The target is aminodeoxychorismate/anthranilate synthase component II from Flavobacteriales.

Target sequence: MSMREDMRVCLCERSNLRPMRITLFDNHDSFTWNLAHDLGRFGWTVNVVREGAWTADHWVQTDALVLSPGPGLPEEHAQLMDVTAEALRRGVPTLGVCLGMQALAVHAGGTLRNLEAPLHGRRSAMTVDAAAATCGPLGTMWEGLGPSMEVGHYHSWVVEEESLPAGWHVNARSSQGVPMAMGHESLPVAGVQFHPESVLTPQGRDLLRGWGEAAQRCLAISASNVSLNFS

Starting nanobody sequence: QVQLVESGGGLVQAGGSLRLSCAASGSIFSVTEMGWYRQAPGKQRDFLAVITEDGITFYADSVKGRFTISRDNAKNTAYLQMNSLKVEDTAVYYCAARLFTPSSKNYWGQGTQVTVSS

The two are predicted to dock like this:
């Protein structure tokens, strides 16, 4: 069976499968709950786990992970970096939002820079890369979005694109060329620097739905591969 | 440094109304967004509504049409008008604010109890 046929005919997509369980790792941001509400609208279970409360049992209960916004820098959140590293090691589909995107980049060995003139509380258009929808396991999250999206800005730190190792791609940029989204060509991870939960990001819920659907496909592919390995 | 104080909670009969207030103080920065949330015993915190400084709003589906968020920028105060209250609306109600600052630092009030009797 071809890889394309496995995905198309995958019987694990049958309607009686339990809802995907998203864990939202809360970095002490009040707007984590806006994210939880938005993600919960698509039939998925969303469980919010605050930084400091994460335990090994949460991995058993997590199908996909969202890393919330939060104050400061990723390395100031020791549990954030440990959870990030373990999610990638386990191959858990992951979305990093704002601080969470930065955690993914720092984990990969990338660096951050401070913006000279941040646009806090403002919206502007970003350009979605034409290849974003075909980039890696989560690329389909971008289908139907772009080439331009209006997004809300709440950050002062951004990822240095040149510091990202091979395999990472910037999927969207501000008009000033700032990386606003990234993905990986083979890992089921994505990051967005903007806030899809903000009222200033009108298509943000469409993006969250797209991510969740892509994560479900990743999980379905993994289940099919395990079934085919009859050792 | 930033303090948020909720008020206006209390006991109300089903079908009744309450108006919650959340006053923000102690900041030289503009409050860009204010939101209302609630938490019933044994449940996760729920998002209810958010309003920006220029008046753009968004509501959770569960309260749309019954609750109205508004704000008075001169007083740095947000309000939640709650109409047609149900027993299921019983919870501690929390206010949160985001400031126009370099960080997304979290600012929560202490909460105010709303109890809806049948």
């Amino acid at each position: 069976m071809s890889m394309r046929e496995d995905m198309r005919v995958c019987l694990c997509e049958r309607s009686n499968l339990r809802p995907m369980r998203i864990t939202l790792f809360d970095n002490h941001d009040s707007f984590t709950w806006n994210l939880a509400h938005d993600l919960g609208r698509f039939g998925w279970t969303v469980n919010v786990v605050r930084e400091g409360a994460w335990t090994a049992d949460h991995w058993v209960q997590t199908d996909a992970l969202v890393l919330s916004p939060g104050p400061g820098l990723p390395e100031e959140h020791a549990q954030l970096m440990d959870v990030t590293a373990e999610a990638l090691r386990r191959g858990v589909p992951t979305l990093g939002v704002c601080l969470g995107m930065q955690a993914l980049a720092v984990h990969a060995g990338g660096t951050l820079r401070n913006l000279e003139a941040p646009l806090h509380g403002r919206r502007s258009a970003m350009t979605v890369d034409a290849a974003a929808a075909t980039c890696g396991p989560l690329g389909t999250m971008w289908e139907g979005l772009g080439p331009s999206m209006e997004v809300g800005h709440y950050h002062s730190w951004v990822v240095e694109e040149e510091s990202l190792p091979a395999g990472w791609h910037v999927n969207a940029r501000s008009s000033q060329g700032v990386p606003m989204a990234m993905g990986h060509e083979s890992l089921p991870v994505a990051g967005v620097q903007f806030h899809p939960e903000s009222v200033l990001t009108p298509q943000g819920r469409d993006l969250l739905r797209g991510w969740g659907e892509a994560a479900q496909r990743c999980l379905a592919i993994s289940a099919s591969n395990v079934s085919l390995n009859f050792s | 440094q930033v303090q948020l104080v909720e008020s206006g909670g209390g006991l109300v009969q089903a079908g009744g109304s309450l108006r919650l207030s959340c006053a923000a103080s102690g900041s030289i920065f503009s409050v860009t967004e204010m939101g209302w949330y609630r938490q019933a015993p044994g449940k996760q915190r729920d998002f209810l509504a958010v309003i920006t400084e220029d008046g753009i709003t968004f509501y959770a589906d569960s309260v749309k049409g019954r609750f109205t968020i508004s704000r008075d920028n001169a007083k740095n105060t947000a309000y939640l008008q709650m109409n047609s209250l149900k027993v299921e609306d019983t919870a501690v109600y929390y206010c949160a604010a985001r400031l126009f600052t370099p960080s997304s630092k979290n600012y929560w009030g202490q909460g105010t109890q709303v109890t809806v009797s049948s």

All structures and binding outcomes here are computed predictions, and none has been measured.

## Mutant 1

Q: The binder's CDR1 Glu33 (numbering is sequential along each chain) lies against target Phe31 and hydrogen-bonds to Tyr154. With glutamate 33 to isoleucine, is the nanobody predicted to bind less or more avidly than the starting design, our first reference?

A: Far less avidly. No reliable binding pose emerges, probably because isoleucine cannot replace the carboxylate's hydrogen bond.

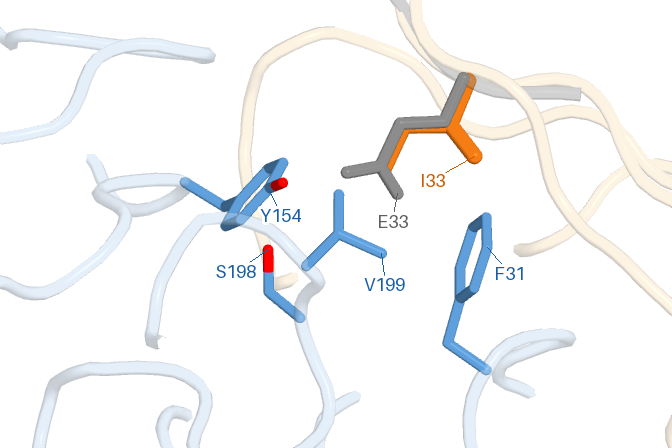
Glutamate 33 (old side chain, gray) to isoleucine (new, orange), overlaid on the reference pose beside target Phe31 and Tyr154 (blue). Only one of the repeated predictions is pictured each time, with dashes for its possible hydrogen bonds; only those that persist from model to model count as bonds in the text.

## Mutant 2

Q: CDR2 Phe58 contacts target His37 and Val199, while CDR3 Asn106 touches target Asp29 and hydrogen-bonds to Ser30. Is predicted binding worse after phenylalanine 58 to leucine plus asparagine 106 to proline?

A: Yes, far worse, with no convincing complex. Proline may disrupt the polar contacts, but either mutation could be responsible.

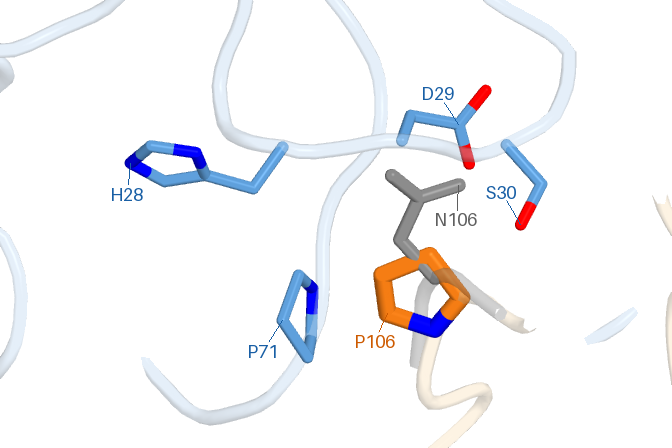
Asparagine 106 to proline, near target Asp29 and Ser30.

## Mutant 3

Q: CDR3 Ser104 just grazes target Gly70 and Pro71. Does serine 104 to lysine favor or disfavor binding?

A: It strongly disfavors predicted binding, leaving the binder's placement uncertain. A flexible, positively charged side chain may suit this spot poorly.

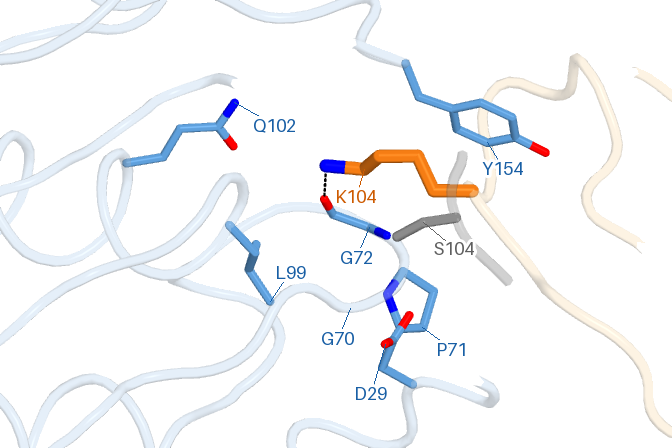
Serine 104 to lysine, near target Asp29, Gly70 and Pro71.

## Mutant 4

Q: CDR2 Thr52 only brushes target Val199. With threonine 52 to serine, is the mutant expected to bind less or more avidly?

A: Far more avidly, and it becomes the reference. Serine lightly touches target Val199 and Leu200, while binder Phe58 loses contact with Val199. These small changes do not explain the gain.

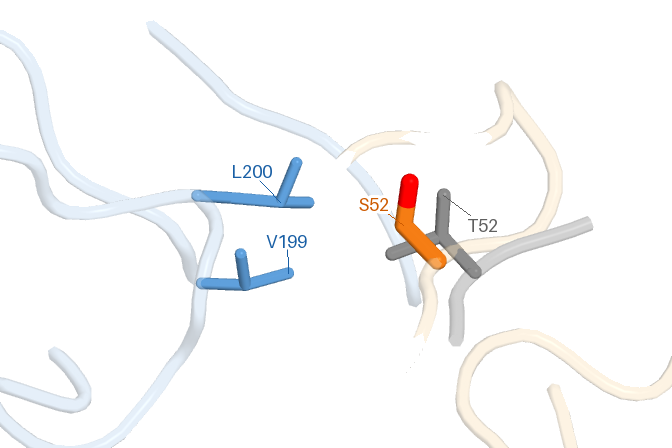
Threonine 52 to serine, beside target Val199 and Leu200.

## Mutant 5

Q: CDR3 Phe100 rests against target Leu119 and His120. Does phenylalanine 100 to tyrosine make a worse binder?

A: No, predicted binding is about the same, so the reference stays. Tyrosine contacts target His120 and Arg122 and hydrogen-bonds to the Leu119 backbone, perhaps only repaying the cost of taking its hydroxyl out of water.

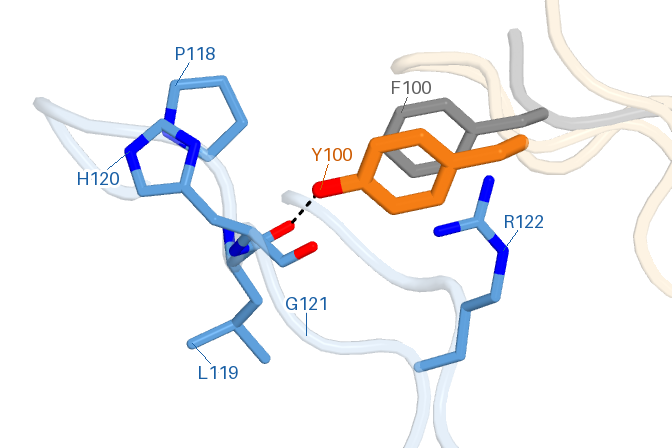
Phenylalanine 100 to tyrosine, beside target Leu119, His120 and Arg122.

## Mutant 6

Q: Binder Glu33 now touches target Phe31 and Val199 and hydrogen-bonds to Tyr154 and Ser198, while binder Phe58 meets target His37. Does glutamate 33 to leucine with phenylalanine 58 to leucine favor or disfavor binding?

A: The pair heavily disfavors modelled binding and yields no dependable pose. Losing glutamate's hydrogen bonds is a plausible cause, though position 58 may contribute.

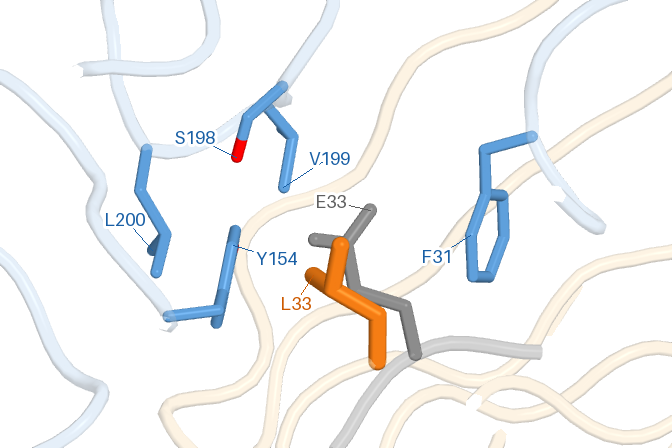
Glutamate 33 to leucine, near target Phe31, Tyr154 and Ser198.

## Mutant 7

Q: CDR1 Thr32 touches target Tyr154. CDR3 Arg98 lies against target Phe31 and Tyr154, hydrogen-bonds to His195 and forms a salt bridge with Glu197. With threonine 32 to leucine and arginine 98 to glycine, is predicted binding less or more avid?

A: Far less avid, with no credible docking. Glycine may leave a gap and loosen CDR3, or leucine may fit poorly; their effects cannot be separated.

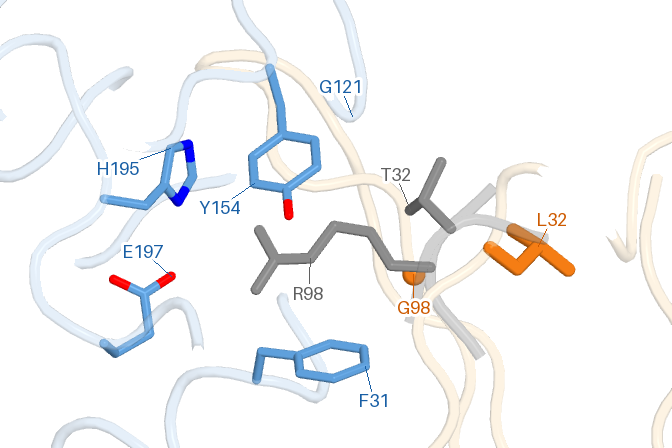
Threonine 32 to leucine and arginine 98 to glycine, overlaid on the reference pose near target Phe31, Tyr154 and Glu197.

## Mutant 8

Q: Binder Thr32 touches target Tyr154, whose backbone now hydrogen-bonds to binder Ser104. Is the binder worse after threonine 32 to valine and serine 104 to tyrosine?

A: No, it is predicted to bind better, and both mutations carry forward. Val32 contacts target Arg122 and Tyr154. Tyr104 hydrogen-bonds to target Asp29 and nestles against Pro69, Gly70, Tyr154 and His195. The ring plausibly fills unused space, although valine may also help.

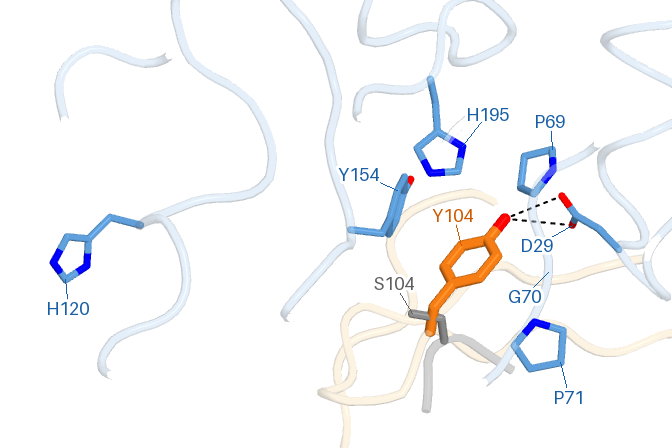
Serine 104 to tyrosine, among target Asp29, Pro69, Tyr154 and His195.

## Mutant 9

Q: Binder Val32 contacts target Arg122 and Tyr154, and binder Phe58 contacts target His37 and Arg205. Does valine 32 to leucine with phenylalanine 58 to leucine favor or disfavor binding?

A: It disfavors predicted binding, and the reference stands. Leu32 keeps target Tyr154 but trades Arg122 for His120 and Gly121, while Leu58 shifts to target Val199. Binder Glu33 and Phe100 also lose some packing. The missing aromatic ring, the longer side chain at 32, or both may be responsible.

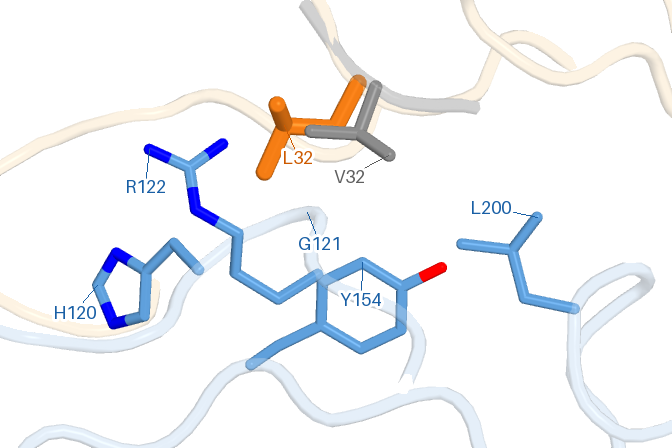
Valine 32 to leucine, near target His120, Gly121 and Tyr154.

## Mutant 10

Q: CDR2 Ile56 sits against target Val199. Does the isoleucine 56 to valine mutant bind less or more avidly?

A: About equally avidly in the prediction, so isoleucine stays. Valine keeps the same hydrophobic contact, suggesting that the extra carbon matters little.

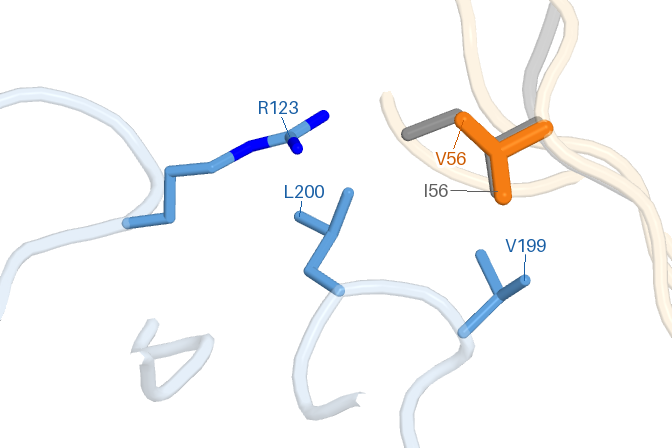
Isoleucine 56 to valine, near target Arg123, Val199 and Leu200.

## Mutant 11

Q: Binder Phe100 now contacts target Arg122, while binder Asn106 hydrogen-bonds to target Asp29 and Ser30 and touches Phe31. Is binding worse after phenylalanine 100 to glutamine and asparagine 106 to serine?

A: No, computed binding is better, and this becomes the reference. Gln100 hydrogen-bonds to the target's His120 backbone, Ser106 keeps asparagine's partners, and the binder's Tyr107 backbone gains a hydrogen bond to target Ser30. These additions may outweigh the polar links that binder Ser30 and Glu53 lose with target Arg122, but neither mutation can be credited alone.

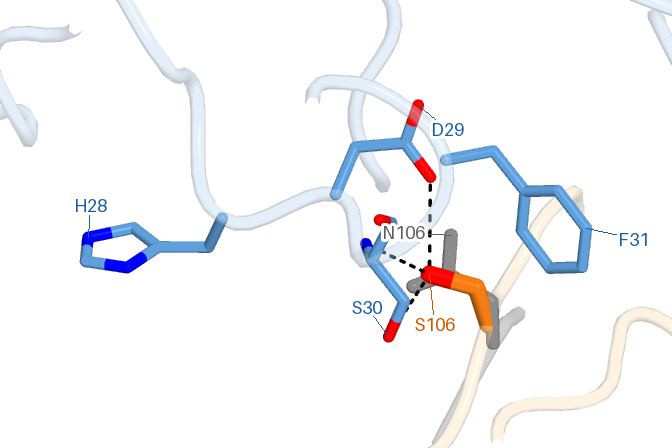
Asparagine 106 to serine, beside target Asp29, Ser30 and Phe31.

## Mutant 12

Q: Binder Arg98 still engages target Phe31, Tyr154, His195 and Glu197. Does arginine 98 to isoleucine favor or disfavor binding?

A: It is predicted to do neither, and arginine stays. Isoleucine retains only target Phe31, and binder Glu33 loses its hold on target Ser198, while binder Gln44, Phe47 and Phe58 gain packing. The salt bridge therefore seems dispensable, perhaps because packing compensates.

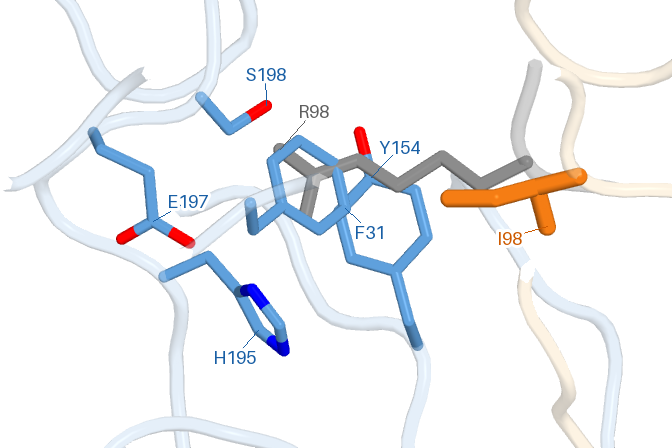
Arginine 98 to isoleucine, near target Phe31, His195 and Glu197.

## Mutant 13

Q: Binder Glu33 hydrogen-bonds to target Tyr154, Ser198 and the Val199 backbone, as binder Ser106 does to target Asp29 and Ser30. With glutamate 33 to valine and serine 106 to tyrosine, is expected binding less or more avid?

A: Far less avid, with no trustworthy pose. Valine's side chain cannot hydrogen-bond and tyrosine may crowd its site, so either could explain the loss.

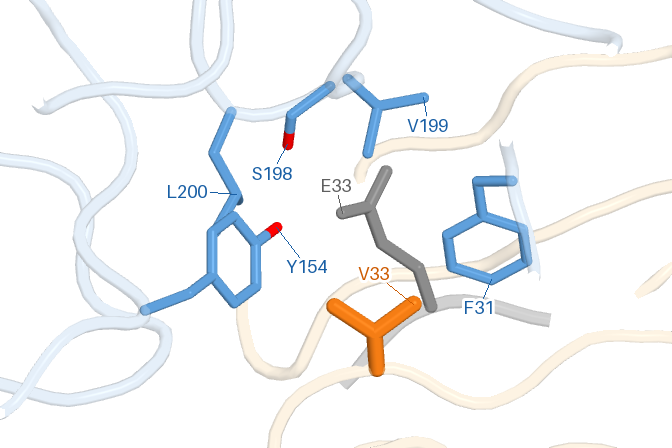
Glutamate 33 to valine, near target Tyr154, Ser198 and Val199.

## Mutant 14

Q: CDR3 Leu99 scarcely reaches target Tyr154. Is the binder worse after leucine 99 to glutamine?

A: No, modelled binding is about the same, and leucine stays. Glutamine is equally peripheral, which probably explains the tolerance, although binder Tyr104 loses contact with target Pro69.

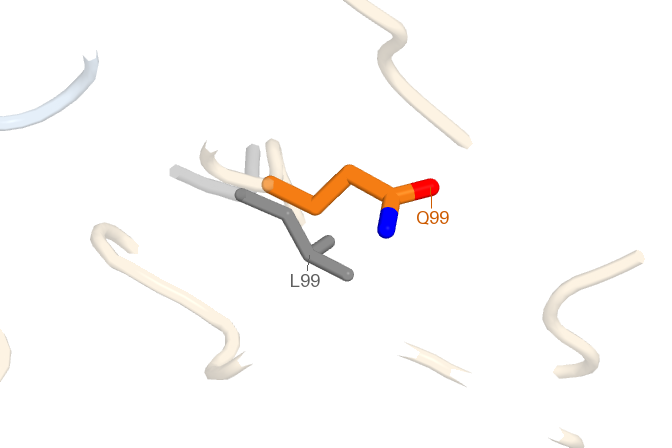
Leucine 99 to glutamine, with no target residue close enough to draw.

## What the predictions favor

The best design is mutant 11, predicted to bind far better than the start. It carries threonine 32 to valine, threonine 52 to serine, phenylalanine 100 to glutamine, serine 104 to tyrosine and asparagine 106 to serine.

Final sequence: QVQLVESGGGLVQAGGSLRLSCAASGSIFSVVEMGWYRQAPGKQRDFLAVISEDGITFYADSVKGRFTISRDNAKNTAYLQMNSLKVEDTAVYYCAARLQTPSYKSYWGQGTQVTVSS

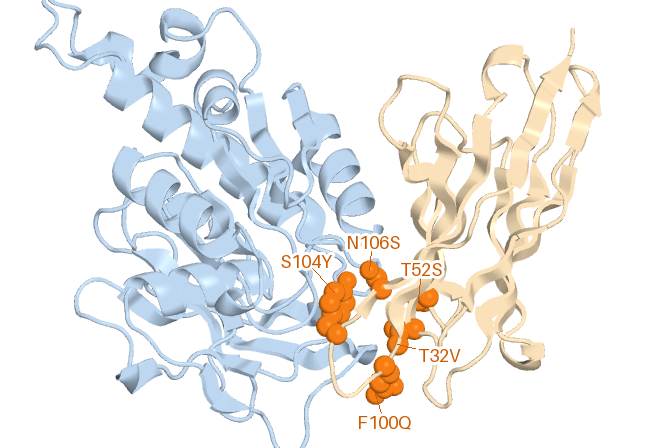
The final complex, with the target pale blue, the binder pale orange and the side chains that differ from the start as orange spheres.

The predictions favor a binder with glutamate at 33, hydrogen-bonding to target Tyr154, Ser198 and Val199, and serine at 52, whose large benefit remains unexplained. Two pairs also help: compact Val32 with aromatic Tyr104, and polar Gln100 with small Ser106, which hydrogen-bond to the target around His120 and Asp29, respectively. Position 98 accepts arginine or isoleucine, both reaching target Phe31, while 56 and 99 tolerate the substitutions tried. Framework Tyr37, Phe47 and Trp108 lay aromatic rings against the target helix spanning Ser30 to His37, though their importance is untested.

Above all, the predictions argue against aliphatic replacements at binder position 33 and lysine at 104. Leucine at 32 or 58, glycine at 98, and proline or tyrosine at 106 also merit caution, although each appears only alongside another mutation.